Tuning a minibinder against an ACT domain-containing protein

The target, from an ACT domain-containing protein of Moraxella sp. VT-16-12: MMPISDLPTLISSMNPVLNDGVYYFATLTKNIPPTDIIASIYEQEGLSVVISEQTAKQHNLATQFKSAWITLNAHSDLSAIGLTATFAKALSDVGISCNVVAGNHHDHIFVPFDKKELAIQTLLALQQSANSSKHLV

The starting minibinder, 68 residues long: MVYRARVNGVRITLVLFPDSDSDDPDNYVGVLIVFPDDGDVSRIPASVSRGTKAEAMRAFERAIEEYR

Modelled complex:
Amino acid sequence: MMPISDLPTLISSMNPVLNDGVYYFATLTKNIPPTDIIASIYEQEGLSVVISEQTAKQHNLATQFKSAWITLNAHSDLSAIGLTATFAKALSDVGISCNVVAGNHHDHIFVPFDKKELAIQTLLALQQSANSSKHLV
Amino acid sequence: MVYRARVNGVRITLVLFPDSDSDDPDNYVGVLIVFPDDGDVSRIPASVSRGTKAEAMRAFERAIEEYR
């Protein structure tokens, strides 16, 4: 029996962390070391990847969507209901594009790089707003 | 800044923080969430807004009155 965590608990335990660096989306046109690929998905147009700026420059790859990488450092629950919708809506409400990659252990979010501070602060505020355990007077 | 209220079985929370994308130092982002005490999570009525602290506080107060 797999317990389904309630949504307030999922939100209050997201633990968003902003990773260092600049990241891009690209379609691979050449082989690169697998350890340089942060995420990938096969599409009809080719292999879509998320890579670092360093990787993109080293291999002279055509790129798009200069982004920051946020990891939800709590455990991923691939069967959870509502968490992705909730944080994506919160980012949308402040005008931030939300690009989610679900990992086996953590969810990952790629947002416009120039919005990274607003994005992480919005997610932290969302987490804090759902915290039911403490309200000190 | 965090503001909380409990009204008729509902928890209402407002979290405010300075809007880092705004030129106006009086601008905040407000995250307003309403949670039922009974744990009904069919939806989370969260709203996020940008504006002054006073505007966010009025939204918080309106949410409280909505559940009275």
């Amino acid at each position: 029996m797999m317990p389904i965590s309630d949504l307030p608990t999922l939100i209050s335990s997201m633990n968003p962390v902003l990773n260092d660096g600049v990241y891009y989306f690209a379609t691979l046109t050449k082989n690169i070391p697998p350890t340089d690929i942060i995420a990938s998905i096969y599409e009809q147009e080719g292999l879509s990847v998320v890579i670092s700026e360093q990787t993109a420059k080293q291999h002279n790859l055509a790129t798009q969507f200069k982004s920051a990488w946020i990891t939800l450092n709590a455990h991923s629950d691939l069967s959870a209901i509502g968490l992705t919708a909730t944080f994506a809506k919160a980012l949308s409400d402040v005008g931030i594009s939300c690009n989610v990659v679900a990992g086996n252990h953590h969810d990952h979010i790629f947002v416009p790089f120039d919005k990274k501070e607003l994005a992480i602060q919005t997610l932290l505020a969302l987490q804090q707003s759902a915290n039911s355990s403490k309200h000190l007077v | 800044m965090v503001y909380r209220a409990r009204v008729n079985g509902v928890r209402i929370t407002l979290v405010l923080f300075p809007d880092s994308d705004s030129d106006d130092p009086d601008n905040y982002v407000g995250v307003l969430i309403v949670f039922p005490d009974d744990g009904d999570v069919s939806r989370i009525p969260a709203s996020v807004s940008r504006g002054t602290k006073a505007e966010a506080m009025r939204a918080f107060e309106r949410a409280i009155e909505e559940y009275r």

The site is mostly helical. The starting binder lays its strands across the target's L118 to A130 stretch and alongside target K89 to V94, while a binder loop reaches target L7 and P8. Every structure and binding effect here is computed, not measured. All mutations are in the binder.

1. Problem: R4 hydrogen-bonds to the backbone of target Q128 and N131, and F17 rests on target L118, Q121, T122 and A125. R4->H/F17->L would impair recognition of the target. True? Solution: True, predicted recognition is impaired, and the start remains the running best. The mutant has no reliable pose, so neither mutation can be singled out.

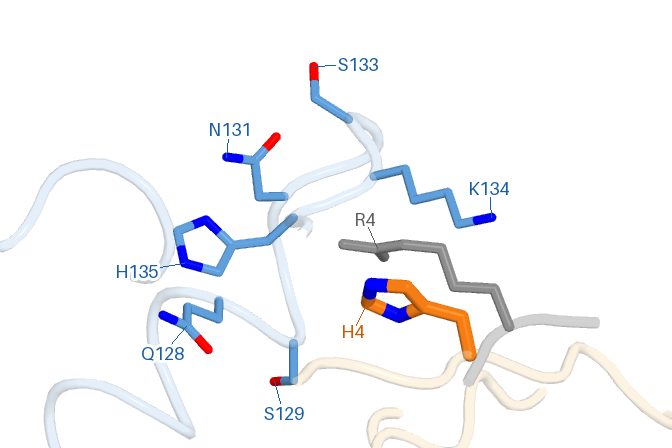
R4->H near target Q128, N131 and H135, with the old side chain gray, the new one orange and target residues blue. Throughout, dashed lines are the polar contacts of just the one model drawn; the text goes by what most predictions agree on, which may be fewer bonds.

2. Problem: V15 sits against target A125, Q128 and S129, and the A46 backbone hydrogen-bonds to target K89. Does the V15->Y/A46->G mutant bind less well than the running best? Solution: Yes, less well in the prediction. Its placement is uncertain. Tyrosine may crowd the target helix, or glycine may loosen the binder's strand.

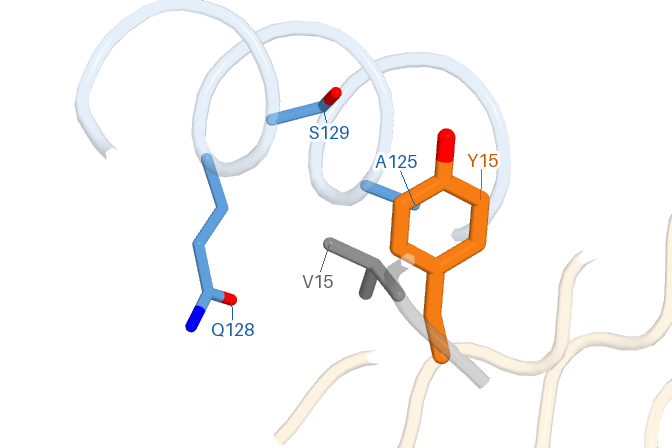
V15->Y beside target A125, Q128 and S129.

3. Problem: V15 still meets target A125, Q128 and S129, while I44 only grazes target T86. How is binding affected by V15->A/I44->L? Solution: Positively, as modelled, and this becomes the running best. A15 keeps just target A125, whereas L44 settles against target T86 and L126 and makes a backbone hydrogen bond to target K89. Binder S20 also gains a hydrogen bond to target E117. Alanine may let the sheet sit closer, and leucine may reach better, but their contributions cannot be separated.

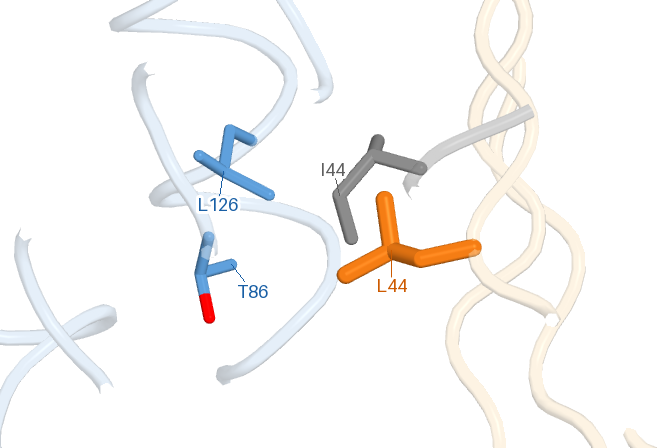
I44->L with target T86 and L126, the old binder laid onto the new pose.

4. Problem: G39, in a loop, brushes target L7. Is this a worse binder after G39->F? Solution: Yes, it is predicted to bind far worse. No dependable pose emerges to explain why, though this loop may need glycine's flexibility in the present sequence.

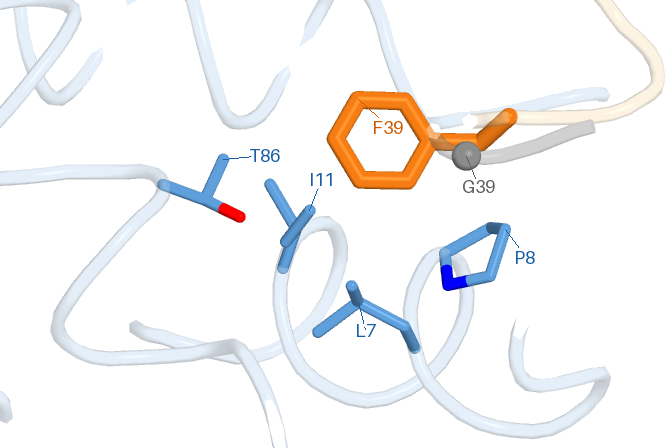
G39->F near target L7, P8, I11 and T86.

5. Problem: G39 lies at the edge of target L7, and V48 touches target V94 and L118. Is G39->F/V48->S better, worse or the same for binding? Solution: Worse, by prediction. F39 meets target P8 and S48 keeps valine's partners, but binder F17 loses target L124. Polar serine probably suits its hydrophobic neighbours poorly, yet the drop is smaller than with G39->F alone, so serine cannot simply be blamed.

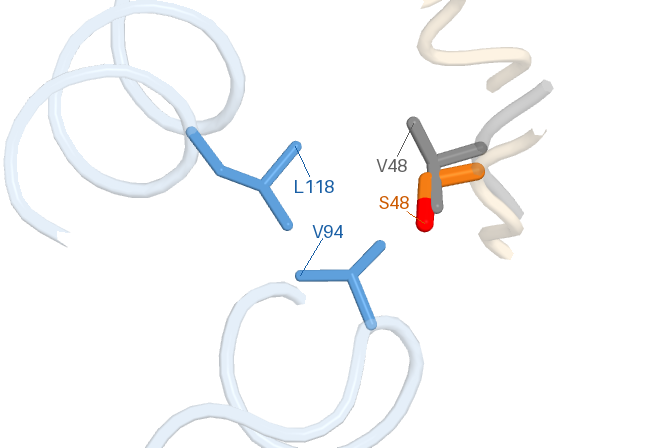
V48->S against target V94 and L118.

6. Problem: P45 makes only glancing contact with target K89 and D93. P45->S would impair recognition. True? Solution: Not true; predicted recognition improves greatly, giving a new running best. S45 hardly reaches target D93, although binder L44 now leans on target K89. The contacts explain little of so large a gain. Removing proline may let the strand adopt a more favorable shape.

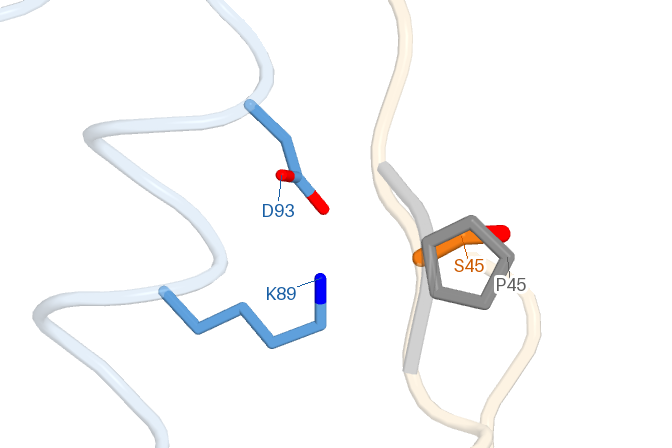
P45->S beside target K89 and D93.

7. Problem: F35 nestles among target P8, L126, S129 and A130. Does the F35->E mutant bind less well than the running best? Solution: Yes, computed binding is far weaker. E35 hydrogen-bonds to target S129, but the ring's packing is gone, and binder L44 loses target T86. A charge is probably costly in this largely nonpolar patch.

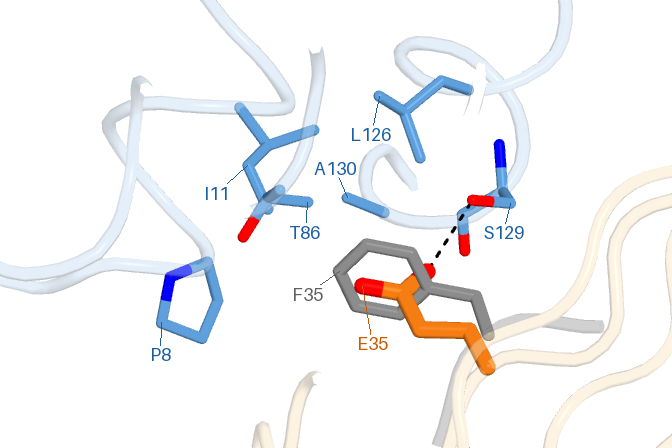
F35->E among target P8, L126, S129 and A130.

8. Problem: V34 has no lasting target contact, and G39 skims target L7 and P8. How is binding affected by V34->A/G39->F? Solution: Positively, the prediction says, and both mutations join the running best. F39 lies against target P8, I11 and A130, while binder F35 trades target P8 and A130 for T86. A34 stays out of contact. Since F39 fared badly earlier, its fit seems to depend on context, perhaps on A34, S45 or both.

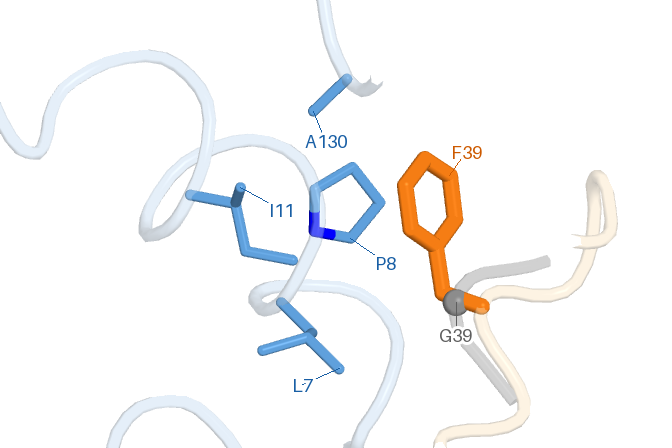
G39->F with target L7, P8, I11 and A130.

9. Problem: V31 presses against target Q121, T122 and A125. Is this a worse binder after V31->K? Solution: Yes, it is expected to bind far worse. The mutant cannot be placed with confidence. A long, charged side chain likely has no room where the sheet meets the helix.

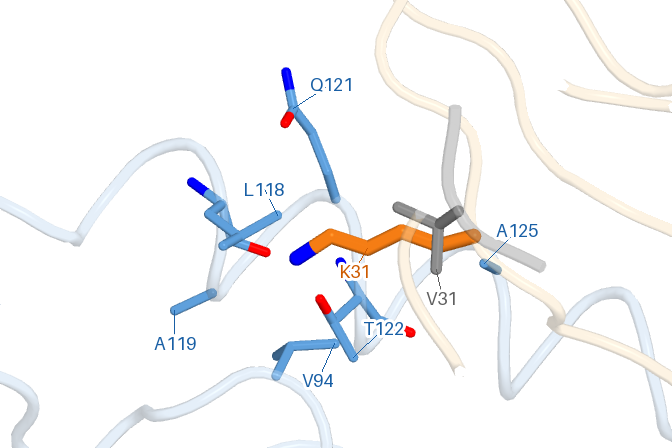
V31->K laid onto the earlier design's pose, near target Q121, T122 and A125.

10. Problem: Neither Y3 nor F60 steadily touches the target. Is Y3->F/F60->W better, worse or the same for binding? Solution: About the same, as computed, so the running best stays. The new rings also lack steady contacts, which probably explains the indifference.

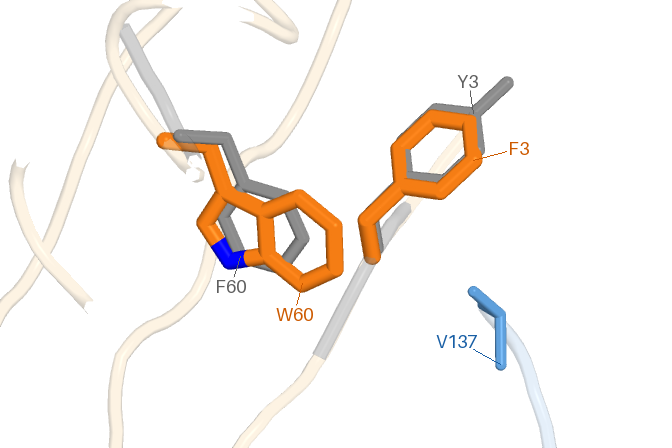
Y3->F/F60->W, with target V137.

11. Problem: V41 contacts target A85, T86 and K89, and L44 contacts target T86, K89 and L126. V41->P/L44->F would impair recognition. True? Solution: True, modelled recognition suffers. P41 meets target L7 instead, F44 exchanges target L126 for A90, and binder F39 loses target I11. Together the mutations appear to reshape the loop unfavorably.

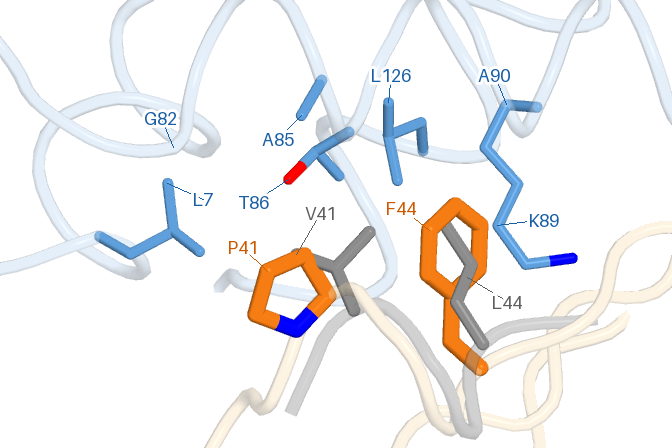
V41->P/L44->F near target L7, T86, K89, A90 and L126.

12. Problem: L44 has those same partners, while A54, in the binder's helix, has no steady one. Does the L44->F/A54->E mutant bind less well? Solution: Yes, predicted binding falls. F44 keeps leucine's contacts and adds target A90, and E54 stays off the interface, so the contacts do not explain the loss. Both F44 mutants lose, hinting that the ring is too bulky, but neither isolates it.

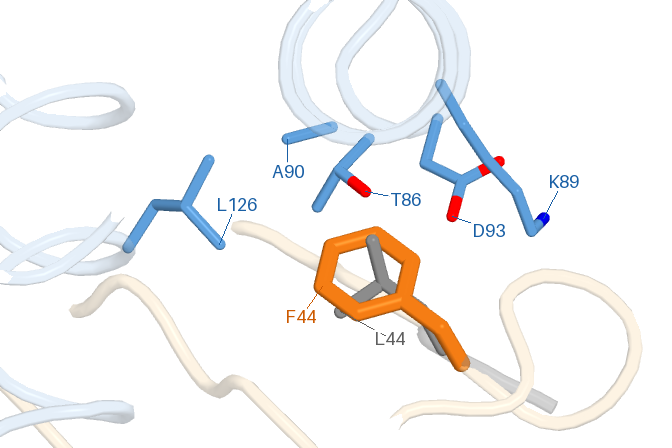
L44->F among target T86, K89, A90 and L126.

13. Problem: Y3 makes no persistent contact with the target. How is binding affected by Y3->F alone? Solution: It isn't, really, in the prediction, and the mutation is not kept. F3 finds no steady partner either, so the hydroxyl seems unimportant.

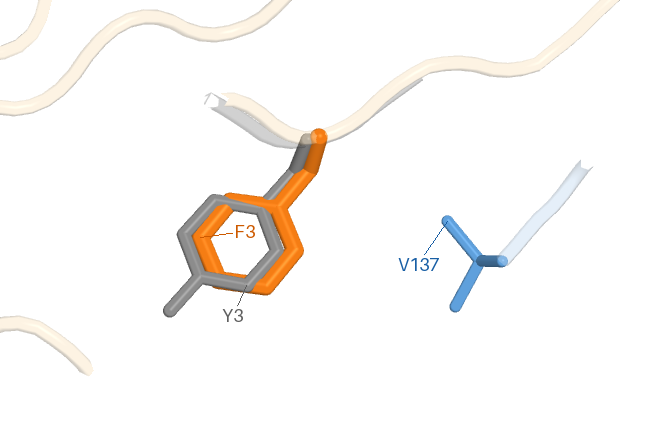
Y3->F, with target V137.

14. Problem: F17 covers target Q121 and L124, while A46 touches target A90 and hydrogen-bonds through its backbone to target D93. Is this a worse binder after F17->Q/A46->N? Solution: Yes, far worse by prediction. N46 adds a hydrogen bond to the backbone of target A90 and packing against target D93. However, Q17 lets go of target L124, binder S20 loses target E117, and binder I33 loses target S129. New polar contacts apparently fail to repay these losses, though either mutation could be responsible.

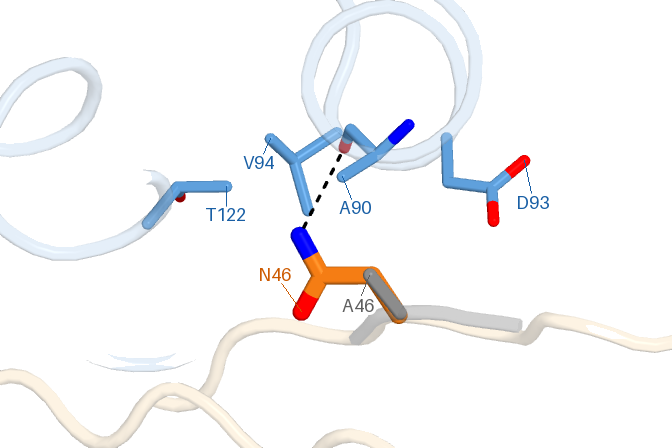
A46->N beside target A90, D93, V94 and T122.

15. Problem: F17 lies over target Q121 and L124, and V31 over target Q121, T122 and A125. Is F17->S/V31->Y better, worse or the same for binding? Solution: Far worse, as modelled. S17 scarcely reaches target Q121, and Y31 meets target L118 and Q121 but not T122 or A125. Removing one ring and adding another nearby probably spoils the fit against the helix.

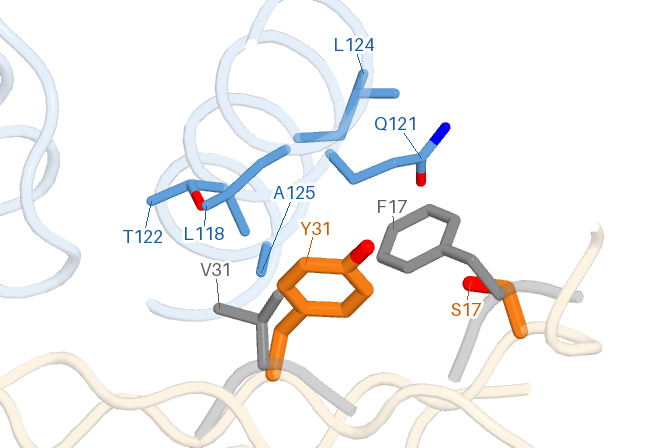
F17->S/V31->Y with target L118, Q121, T122, L124 and A125.

16. Problem: P18 just brushes target Q121. P18->I would impair recognition. True? Solution: Not true; predicted recognition stays about steady, and the running best is unchanged. I18 has no stable target contact, suggesting a peripheral position.

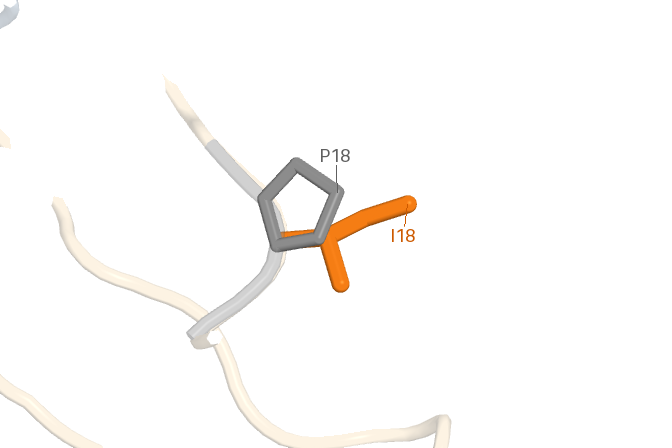
P18->I, with no target residue close enough to be drawn.

The overall best carries V15->A/V34->A/G39->F/I44->L/P45->S. It is predicted to bind far better than the start, with a confidently modelled interface.

Its sequence: MVYRARVNGVRITLALFPDSDSDDPDNYVGVLIAFPDDFDVSRLSASVSRGTKAEAMRAFERAIEEYR

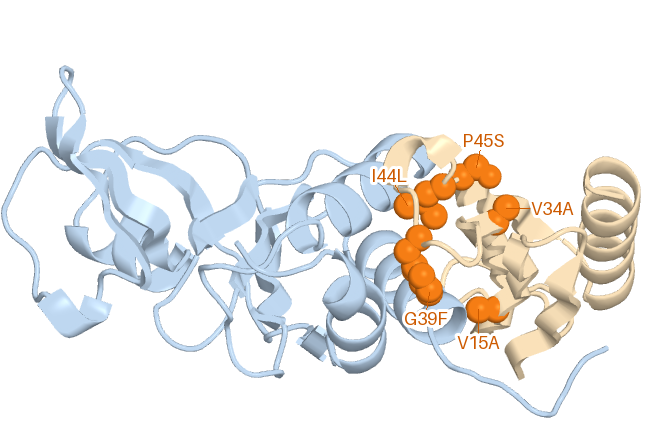
The final complex, with the target pale blue, the binder pale orange and side chains that differ from the start as orange spheres.

What does this target want? The predictions favor a close-fitting, nonpolar sheet against the target's Q121 to S129 stretch: small A15, aromatic F17, and branched V31 and I33. Beside it, binder F35 and F39 cover the patch around target P8, I11 and L126. Binder V41, L44, A46 and V48 follow target A85 to V94, supported by backbone hydrogen bonds, while binder R4, R11 and S20 supply hydrogen bonds at the rim. Serine in place of proline at binder position 45 is the clearest single gain.

The predictions argue against lysine at binder position 31 and glutamate at 35. Less certainly, since the evidence comes from paired mutations, they disfavor losing the ring at 17 or adding one at 15, 31 or 44. Phenylalanine at 39 is favored only in the design that also carries A34 and S45, so it should be judged together with its surroundings.